# Refining a minibinder against a Streptomyces Asp23/Gls24 protein

The binder covers a patch where an exposed β-strand edge runs beside a helix, with hydrophobic side chains in the middle and arginines nearby. This surface belongs to an Asp23/Gls24 family envelope stress response protein from Streptomyces, and the sequence may represent only one domain.

Target sequence: MRGLVGELADVAAGVPGVARLTAVLGSRPVRVEDHDDPPGRHIEVHLAVGPGHHPLQVARAVREAVAEAATTDTPRPVTVAVLITETAARRRTSPVTVMSAPQ

Starting 70-residue minibinder: QIRLPLDGDWTAIKVGDNYFGFKEDPEKHSYPEKILYKGKLYEGTYNYPDETPEEVFDERFDAFLEFIAQ

In silico complex, binder last:
Amino acid sequence: MRGLVGELADVAAGVPGVARLTAVLGSRPVRVEDHDDPPGRHIEVHLAVGPGHHPLQVARAVREAVAEAATTDTPRPVTVAVLITETAARRRTSPVTVMSAPQ
Amino acid sequence: QIRLPLDGDWTAIKVGDNYFGFKEDPEKHSYPEKILYKGKLYEGTYNYPDETPEEVFDERFDAFLEFIAQ
Repeated sequence: MRGLVGELADVAAGVPGVARLTAVLGSRPVRVEDHDDPPGRHIEVHLAVGPGHHPLQVARAVREAVAEAATTDTPRPVTVAVLITETAARRRTSPVTVMSAPQ
Repeated sequence: QIRLPLDGDWTAIKVGDNYFGFKEDPEKHSYPEKILYKGKLYEGTYNYPDETPEEVFDERFDAFLEFIAQ
């Protein structure tokens, strides 16, 4: 028998670009918090992104997969926070411009 | 380790001892709303126009992360 946290961990770990789930001291890699006033389910996922993958694209894919899996057994609105604790060497094939405020 | 106030659809990246991130908004691209950098909390939102391609936003965010990681 597999619990929700374990299922969401498997889902997150299976997303292309996730090298592994990670833990911050005192926390599990996946945490689920349900609340009722207002109703909601909040999920935190901690992960490392592997070489050759864009961290933000991986995070978006993880959010989508985890949210879909977490919604199937609850009417609660689901939110997913993705915390990238490690990245590998990034692909850099073009000059990178330091960001500036566009307004 | 400090727990970040990540209520909602946050994407955050740890760099050294700091976390940098933003709350996802499908209707606009934004710079980070709340960032913890070198023990100091920075708050603010910078918006690109709605027509800004997602890959341009991602490249600028990556450049920002590279800059602060150096």

All structures and binding outcomes here are computed, and none has been checked by experiment. Each variant is built from, and compared with, the best design so far, called the reference. Substitutions are always in the binder.

## 1. Positions 46 and 48

This variant changes Y to F at position 46 and Y to T at position 48. Both tyrosines lie in the fourth strand and have no lasting target contact. The variant is predicted to keep roughly the starting affinity, so the reference stands.

Neither replacement engages the target. The binder shifts, bringing its Q1 against target L25 and its F57 against target L56, without apparent benefit.

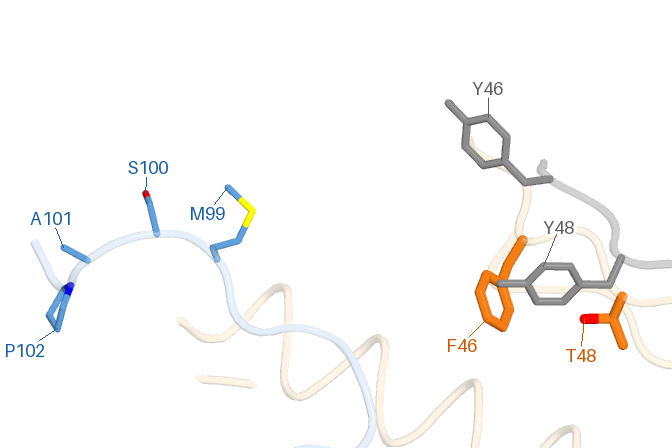
Y to F at position 46 and Y to T at position 48, with old side chains gray, new ones orange and target M99 to P102 blue. Here and below, any dashes link polar atoms that lie close in one sampled model; only those that persist from model to model count as bonds in the text.

## 2. Positions 46 and 48

The same noncontacting tyrosines change, now Y to F at both positions 46 and 48. Predicted binding is about equivalent to that of the reference, which stays.

Neither phenylalanine holds the target, although salt bridges appear from binder R3 to target E33 and binder D62 to target R90. The tyrosine hydroxyls seem dispensable.

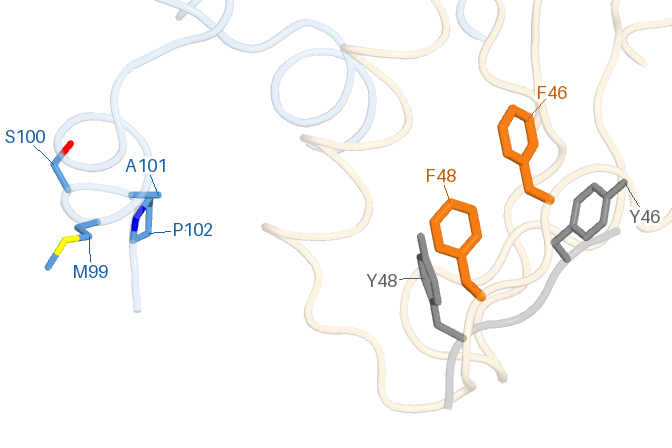
Y to F at positions 46 and 48, with target M99 to P102.

## 3. Positions 12 and 13

In the first strand, the substitutions are A to N at position 12 and I to M at position 13. Binder A12 pairs its backbone with target V82 and I84, while I13 rests against target I84. Modelled affinity is lower, and the pair is dropped.

Backbone pairing survives, with N12 adding contact to target L83 and M13 to target T87. However, the binder moves and its D9 loses the salt bridge to target R63, which may outweigh those gains.

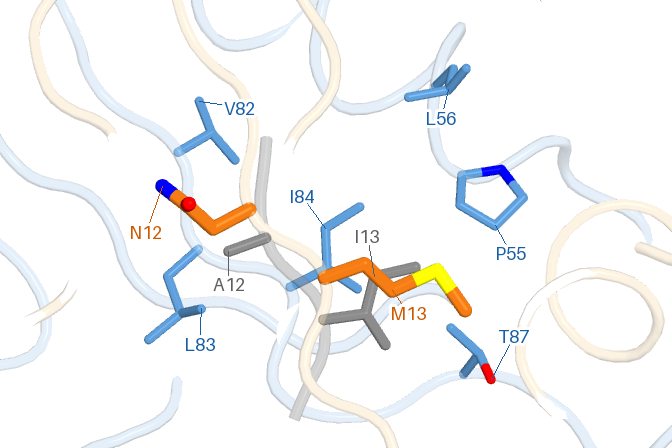
A to N at position 12 and I to M at position 13, with target V82, L83, I84 and T87.

## 4. Position 66

Binder E66 sits in the helix without a stable target partner. If you change E to R at position 66, predicted binding stays put, as does the reference. The binder shifts, but the arginine also finds no partner, which probably explains why reversing the charge matters little.

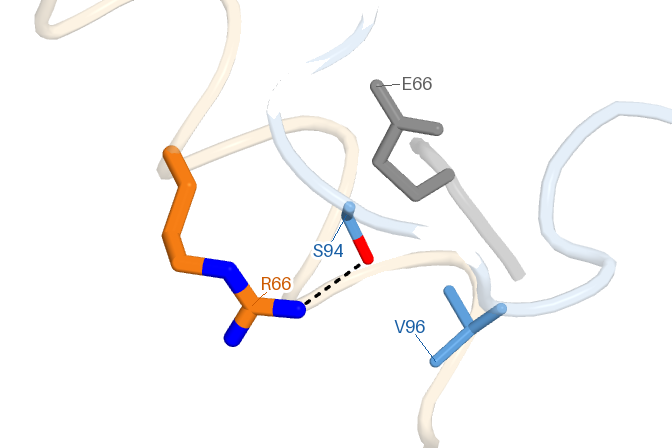
E to R at position 66, with target S94 and V96 and the old binder overlaid on the new pose.

## 5. Positions 25 and 47

This variant changes D to N at position 25, in a loop, and N to K at position 47, in the fourth strand. Neither original residue engages the target. The variant is expected to bind more avidly and becomes the reference.

The new residues also stay off the interface. Binder Q1 gains contact with target L25 and binder K14 loses it with target T85, but these changes do not explain the improvement.

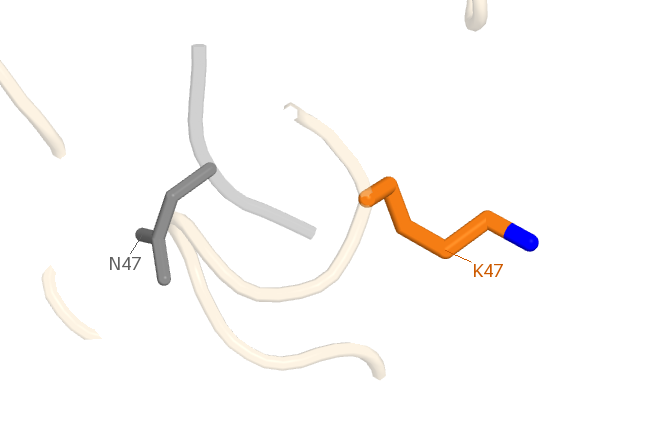
N to K at position 47, with the old binder overlaid on the new pose and no target residue near enough to draw.

## 6. Positions 9 and 70

Two loop residues change: D to Y at position 9 and Q to R at position 70. Binder D9 forms a salt bridge with target R63, touches target T79 and hydrogen-bonds to the backbone of target V80, while Q70 has no regular partner. The variant is predicted to lose affinity and is set aside.

Y9 still touches target T79 and makes a backbone hydrogen bond to target R63, while R70 remains free. Losing the carboxylate, with its salt bridge and bond to target V80, is the likely cost, though neither substitution is tested alone.

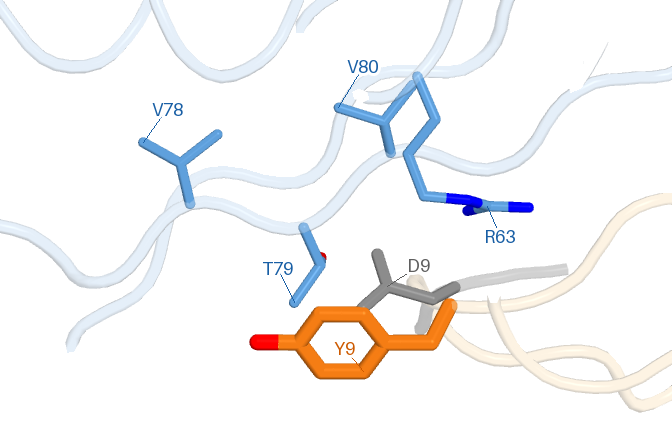
D to Y at position 9, with target R63, V78, T79 and V80.

## 7. Positions 13 and 14

The first strand takes I to Q at position 13 and K to F at position 14. Binder I13 lies against target I84 and T87, and K14 pairs its backbone with target I84. Predicted binding is far weaker, so the reference stays.

No reliable bound arrangement emerges. A polar glutamine may suit the hydrophobic patch poorly, or the phenylalanine may disturb strand pairing.

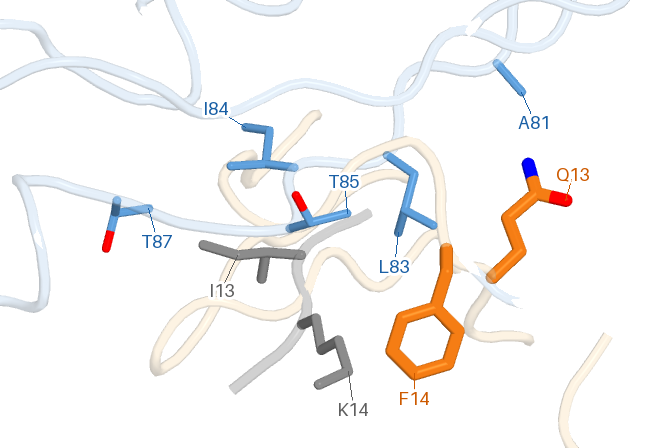
I to Q at position 13 and K to F at position 14, overlaid on the earlier pose beside target L83, I84, T85 and T87.

## 8. Positions 13 and 70

Here the substitutions are I to W at position 13 and Q to V at position 70. Binder I13 touches target I84 and T87, while the terminal Q70 is free. Computed affinity is higher, and both substitutions carry forward.

W13 keeps those neighbours and reaches target P55, while V70 makes no lasting contact. As the binder resettles, its L6 meets target A81 and its A12 meets target L83. Broader hydrophobic packing may explain the gain, but this pair alone cannot assign the credit.

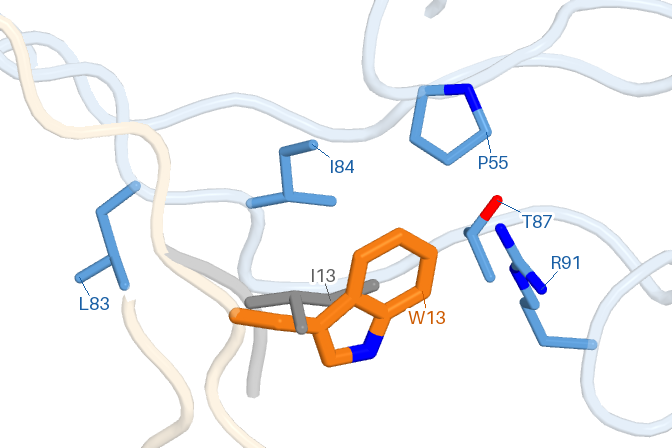
I to W at position 13, with target P55, I84 and T87.

## 9. Positions 6 and 14

Binder L6, in a loop, touches target A81 and makes a backbone hydrogen bond to target H42. Binder K14 touches target V24 and pairs with target I84. If you change L to I at position 6 and K to M at position 14, predicted binding drops sharply, and the variant is discarded.

The binder cannot be placed with confidence, so contacts offer no explanation. Variant 7 also replaces K14, which casts suspicion on losing this lysine without proving it responsible.

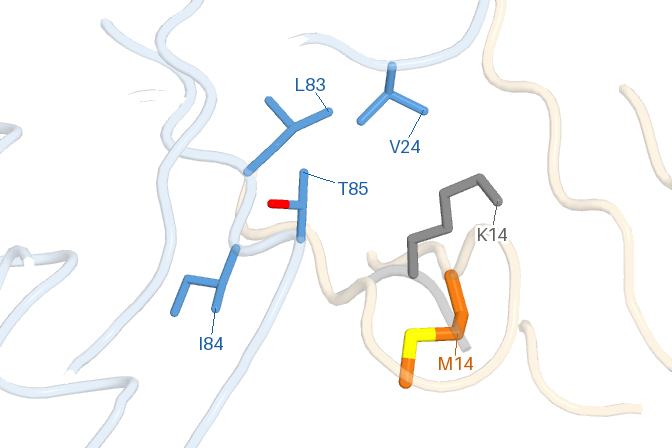
K to M at position 14, with target V24, L83, I84 and T85.

## 10. Positions 53 and 54

The binder helix takes P to E at position 53 and E to V at position 54. Binder P53 grazes target L56 and R60. Binder E54 touches target H54, hydrogen-bonds to target Q57 and forms a salt bridge with target R60. The variant is expected to bind far less avidly and is not kept.

Neither new residue holds the target, and binder W13 slips off target P55. Valine cannot replace the glutamate's polar bonds, a plausible cause, although removing proline may also alter the helix.

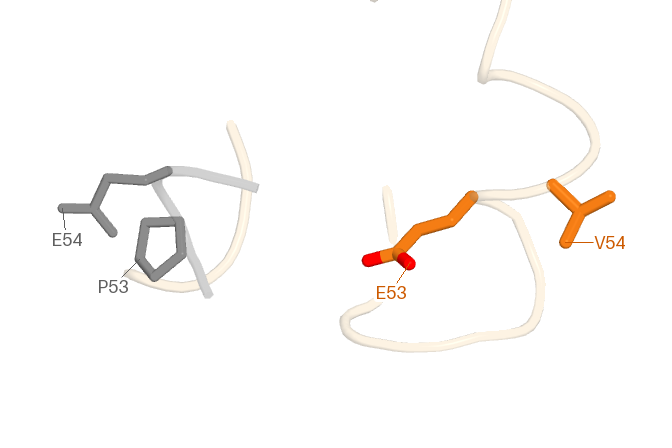
P to E at position 53 and E to V at position 54, with the old binder overlaid on the new pose and no target residue within range.

## 11. Positions 13 and 62

This variant changes W to V at position 13 and D to Q at position 62. Binder W13 covers target P55, I84 and T87, while D62, in the helix, only brushes target R91. The variant is predicted to lose affinity, leaving the reference in place.

V13 reaches only target I84, and Q62 grazes target H54. Valine may be too short for this patch, though the lost charge at position 62 could contribute.

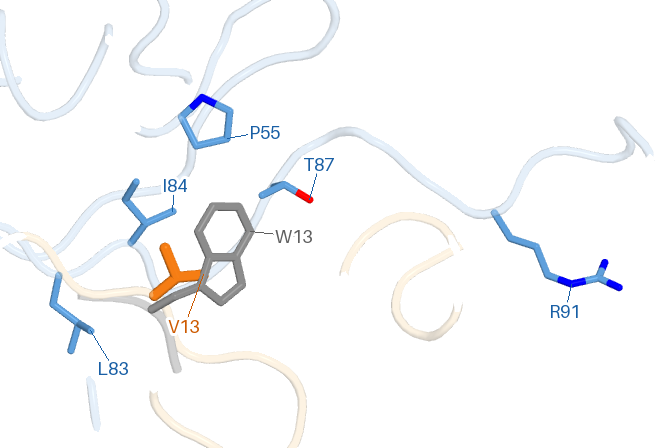
W to V at position 13, with target P55, I84 and T87.

## 12. Positions 29 and 59

The substitutions are H to K at position 29, in the third strand, and E to K at position 59, in the helix. Neither original residue has a persistent target contact. Predicted binding is stronger, and this becomes the reference.

Neither lysine engages the target. The binder shifts and its E66 meets target V96, but the contacts give no clear reason for the gain.

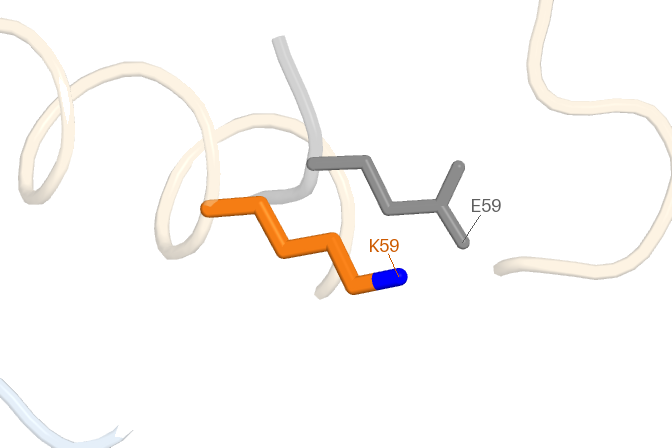
E to K at position 59, with no target residue close enough to show.

## 13. Positions 7 and 22

This variant changes D to G at position 7 and F to S at position 22. Binder D7, in a loop, skims target H42, while F22, in the second strand, leans on target L56. Modelled affinity is lower, so neither substitution is kept.

G7 still skims target H42, but S22 loses hold of target L56. The missing hydrophobic contact is the likelier cause, although glycine may also loosen the loop.

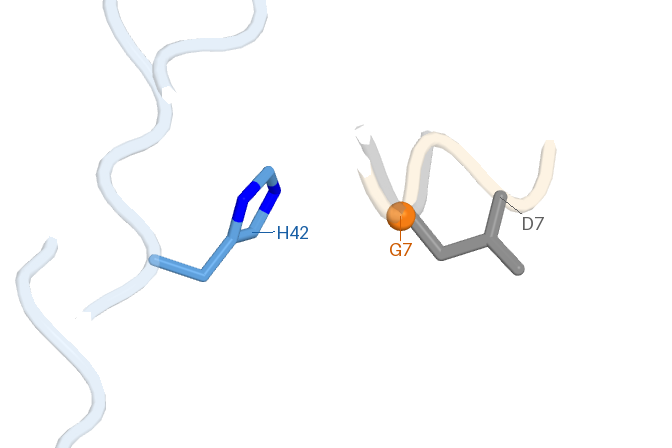
D to G at position 7, with target H42.

## 14. Position 70

The binder's terminal V70 has no regular target partner. If you change V to Q at position 70, restoring the starting residue, predicted binding stays about level. The reference keeps valine.

Glutamine is equally unengaged. This suggests that position 13 drives the gain in variant 8, although the surrounding sequence now differs.

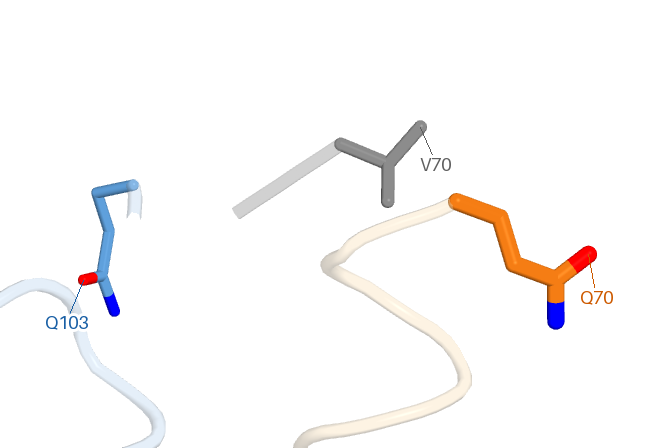
V to Q at position 70, with target Q103.

## 15. Position 6

The substitution is L to R at position 6, where leucine touches target A81 and makes a backbone hydrogen bond to target H42. The variant is expected to bind less avidly and is dropped.

R6 forms a salt bridge with target E33 and lies against target H42, but gives up the leucine's interactions. The binder moves, and its T11 leaves target L56. The new charge pair apparently cannot make up for the disturbed fit.

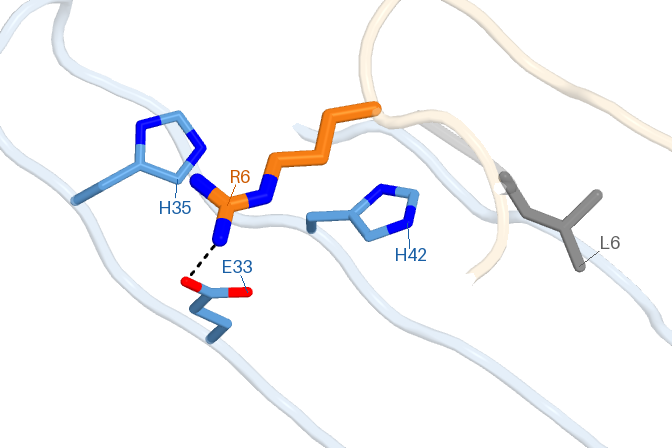
L to R at position 6, with target E33, H35 and H42 and the old binder overlaid on the new pose.

## 16. Position 13

This variant changes W to I at position 13, restoring the starting residue. In the current reference, W13 touches target P55, I84 and E86. The variant is predicted to gain affinity and becomes the reference.

I13 contacts target I84 and also P55, which it does not reach in the starting design. Binder L65 gains contact with target R90. With the binder seated differently, isoleucine may fill the patch without tryptophan's bulk, so the preferred residue seems to depend on the rest of the design.

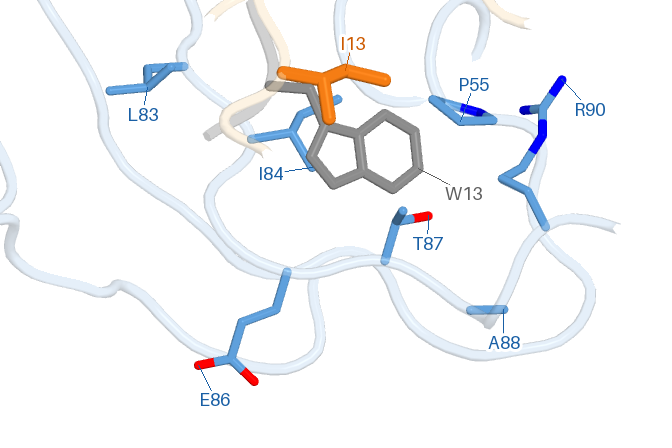
W to I at position 13, with target P55, I84, E86 and R90.

## 17. Position 12

The substitution is A to Y at position 12, where alanine pairs with the backbone of target V82 and I84 and touches target L83. Predicted binding is weaker, and the reference stays.

Y12 keeps these interactions, but binder T11 loses target L56 and binder K14 loses target V24. A larger side chain may unsettle its neighbours, which would also fit the asparagine in variant 3.

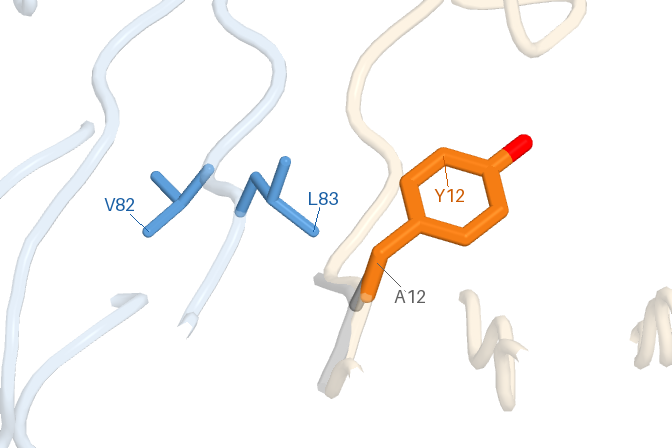
A to Y at position 12, with target V82 and L83.

## The resulting design

Variant 16 is the best overall, with predicted binding far better than at the start.

Final sequence: QIRLPLDGDWTAIKVGDNYFGFKENPEKKSYPEKILYKGKLYEGTYKYPDETPEEVFDKRFDAFLEFIAV

It carries D to N at position 25, H to K at position 29, N to K at position 47, E to K at position 59 and Q to V at position 70. None of these residues holds the target directly, so any benefit from them is probably indirect.

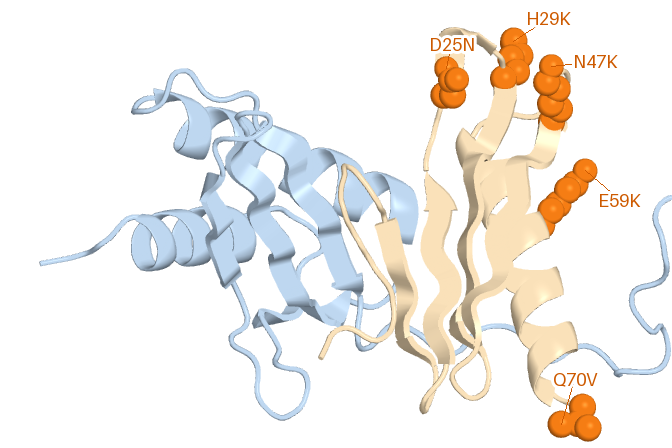
The final complex, with the target pale blue, the binder pale orange and side chains that differ from the start as orange spheres.

## What this target wants

The predictions favor a binder whose backbone at positions 10, 12 and 14 pairs with target V82 and I84. Along this segment, they prefer a small alanine at position 12 and a hydrophobic residue at position 13 that reaches target P55 and I84, either isoleucine or tryptophan depending on context. Binder L6 covers target A81, while the aromatic F22 and F57 cover target L56.

Around this core, the favored design sets acidic side chains against target arginines: binder D9 with R63, E24 and E54 with R60, and D58 and D62 with R90.

Single substitutions argue against arginine at position 6 and tyrosine at position 12. Paired substitutions suggest, less certainly, keeping binder D9, K14, F22, P53 and E54 and avoiding a polar or short side chain at position 13. The predictions also favor exploring positions outside the interface, where some substitutions help even though contacts do not reveal why.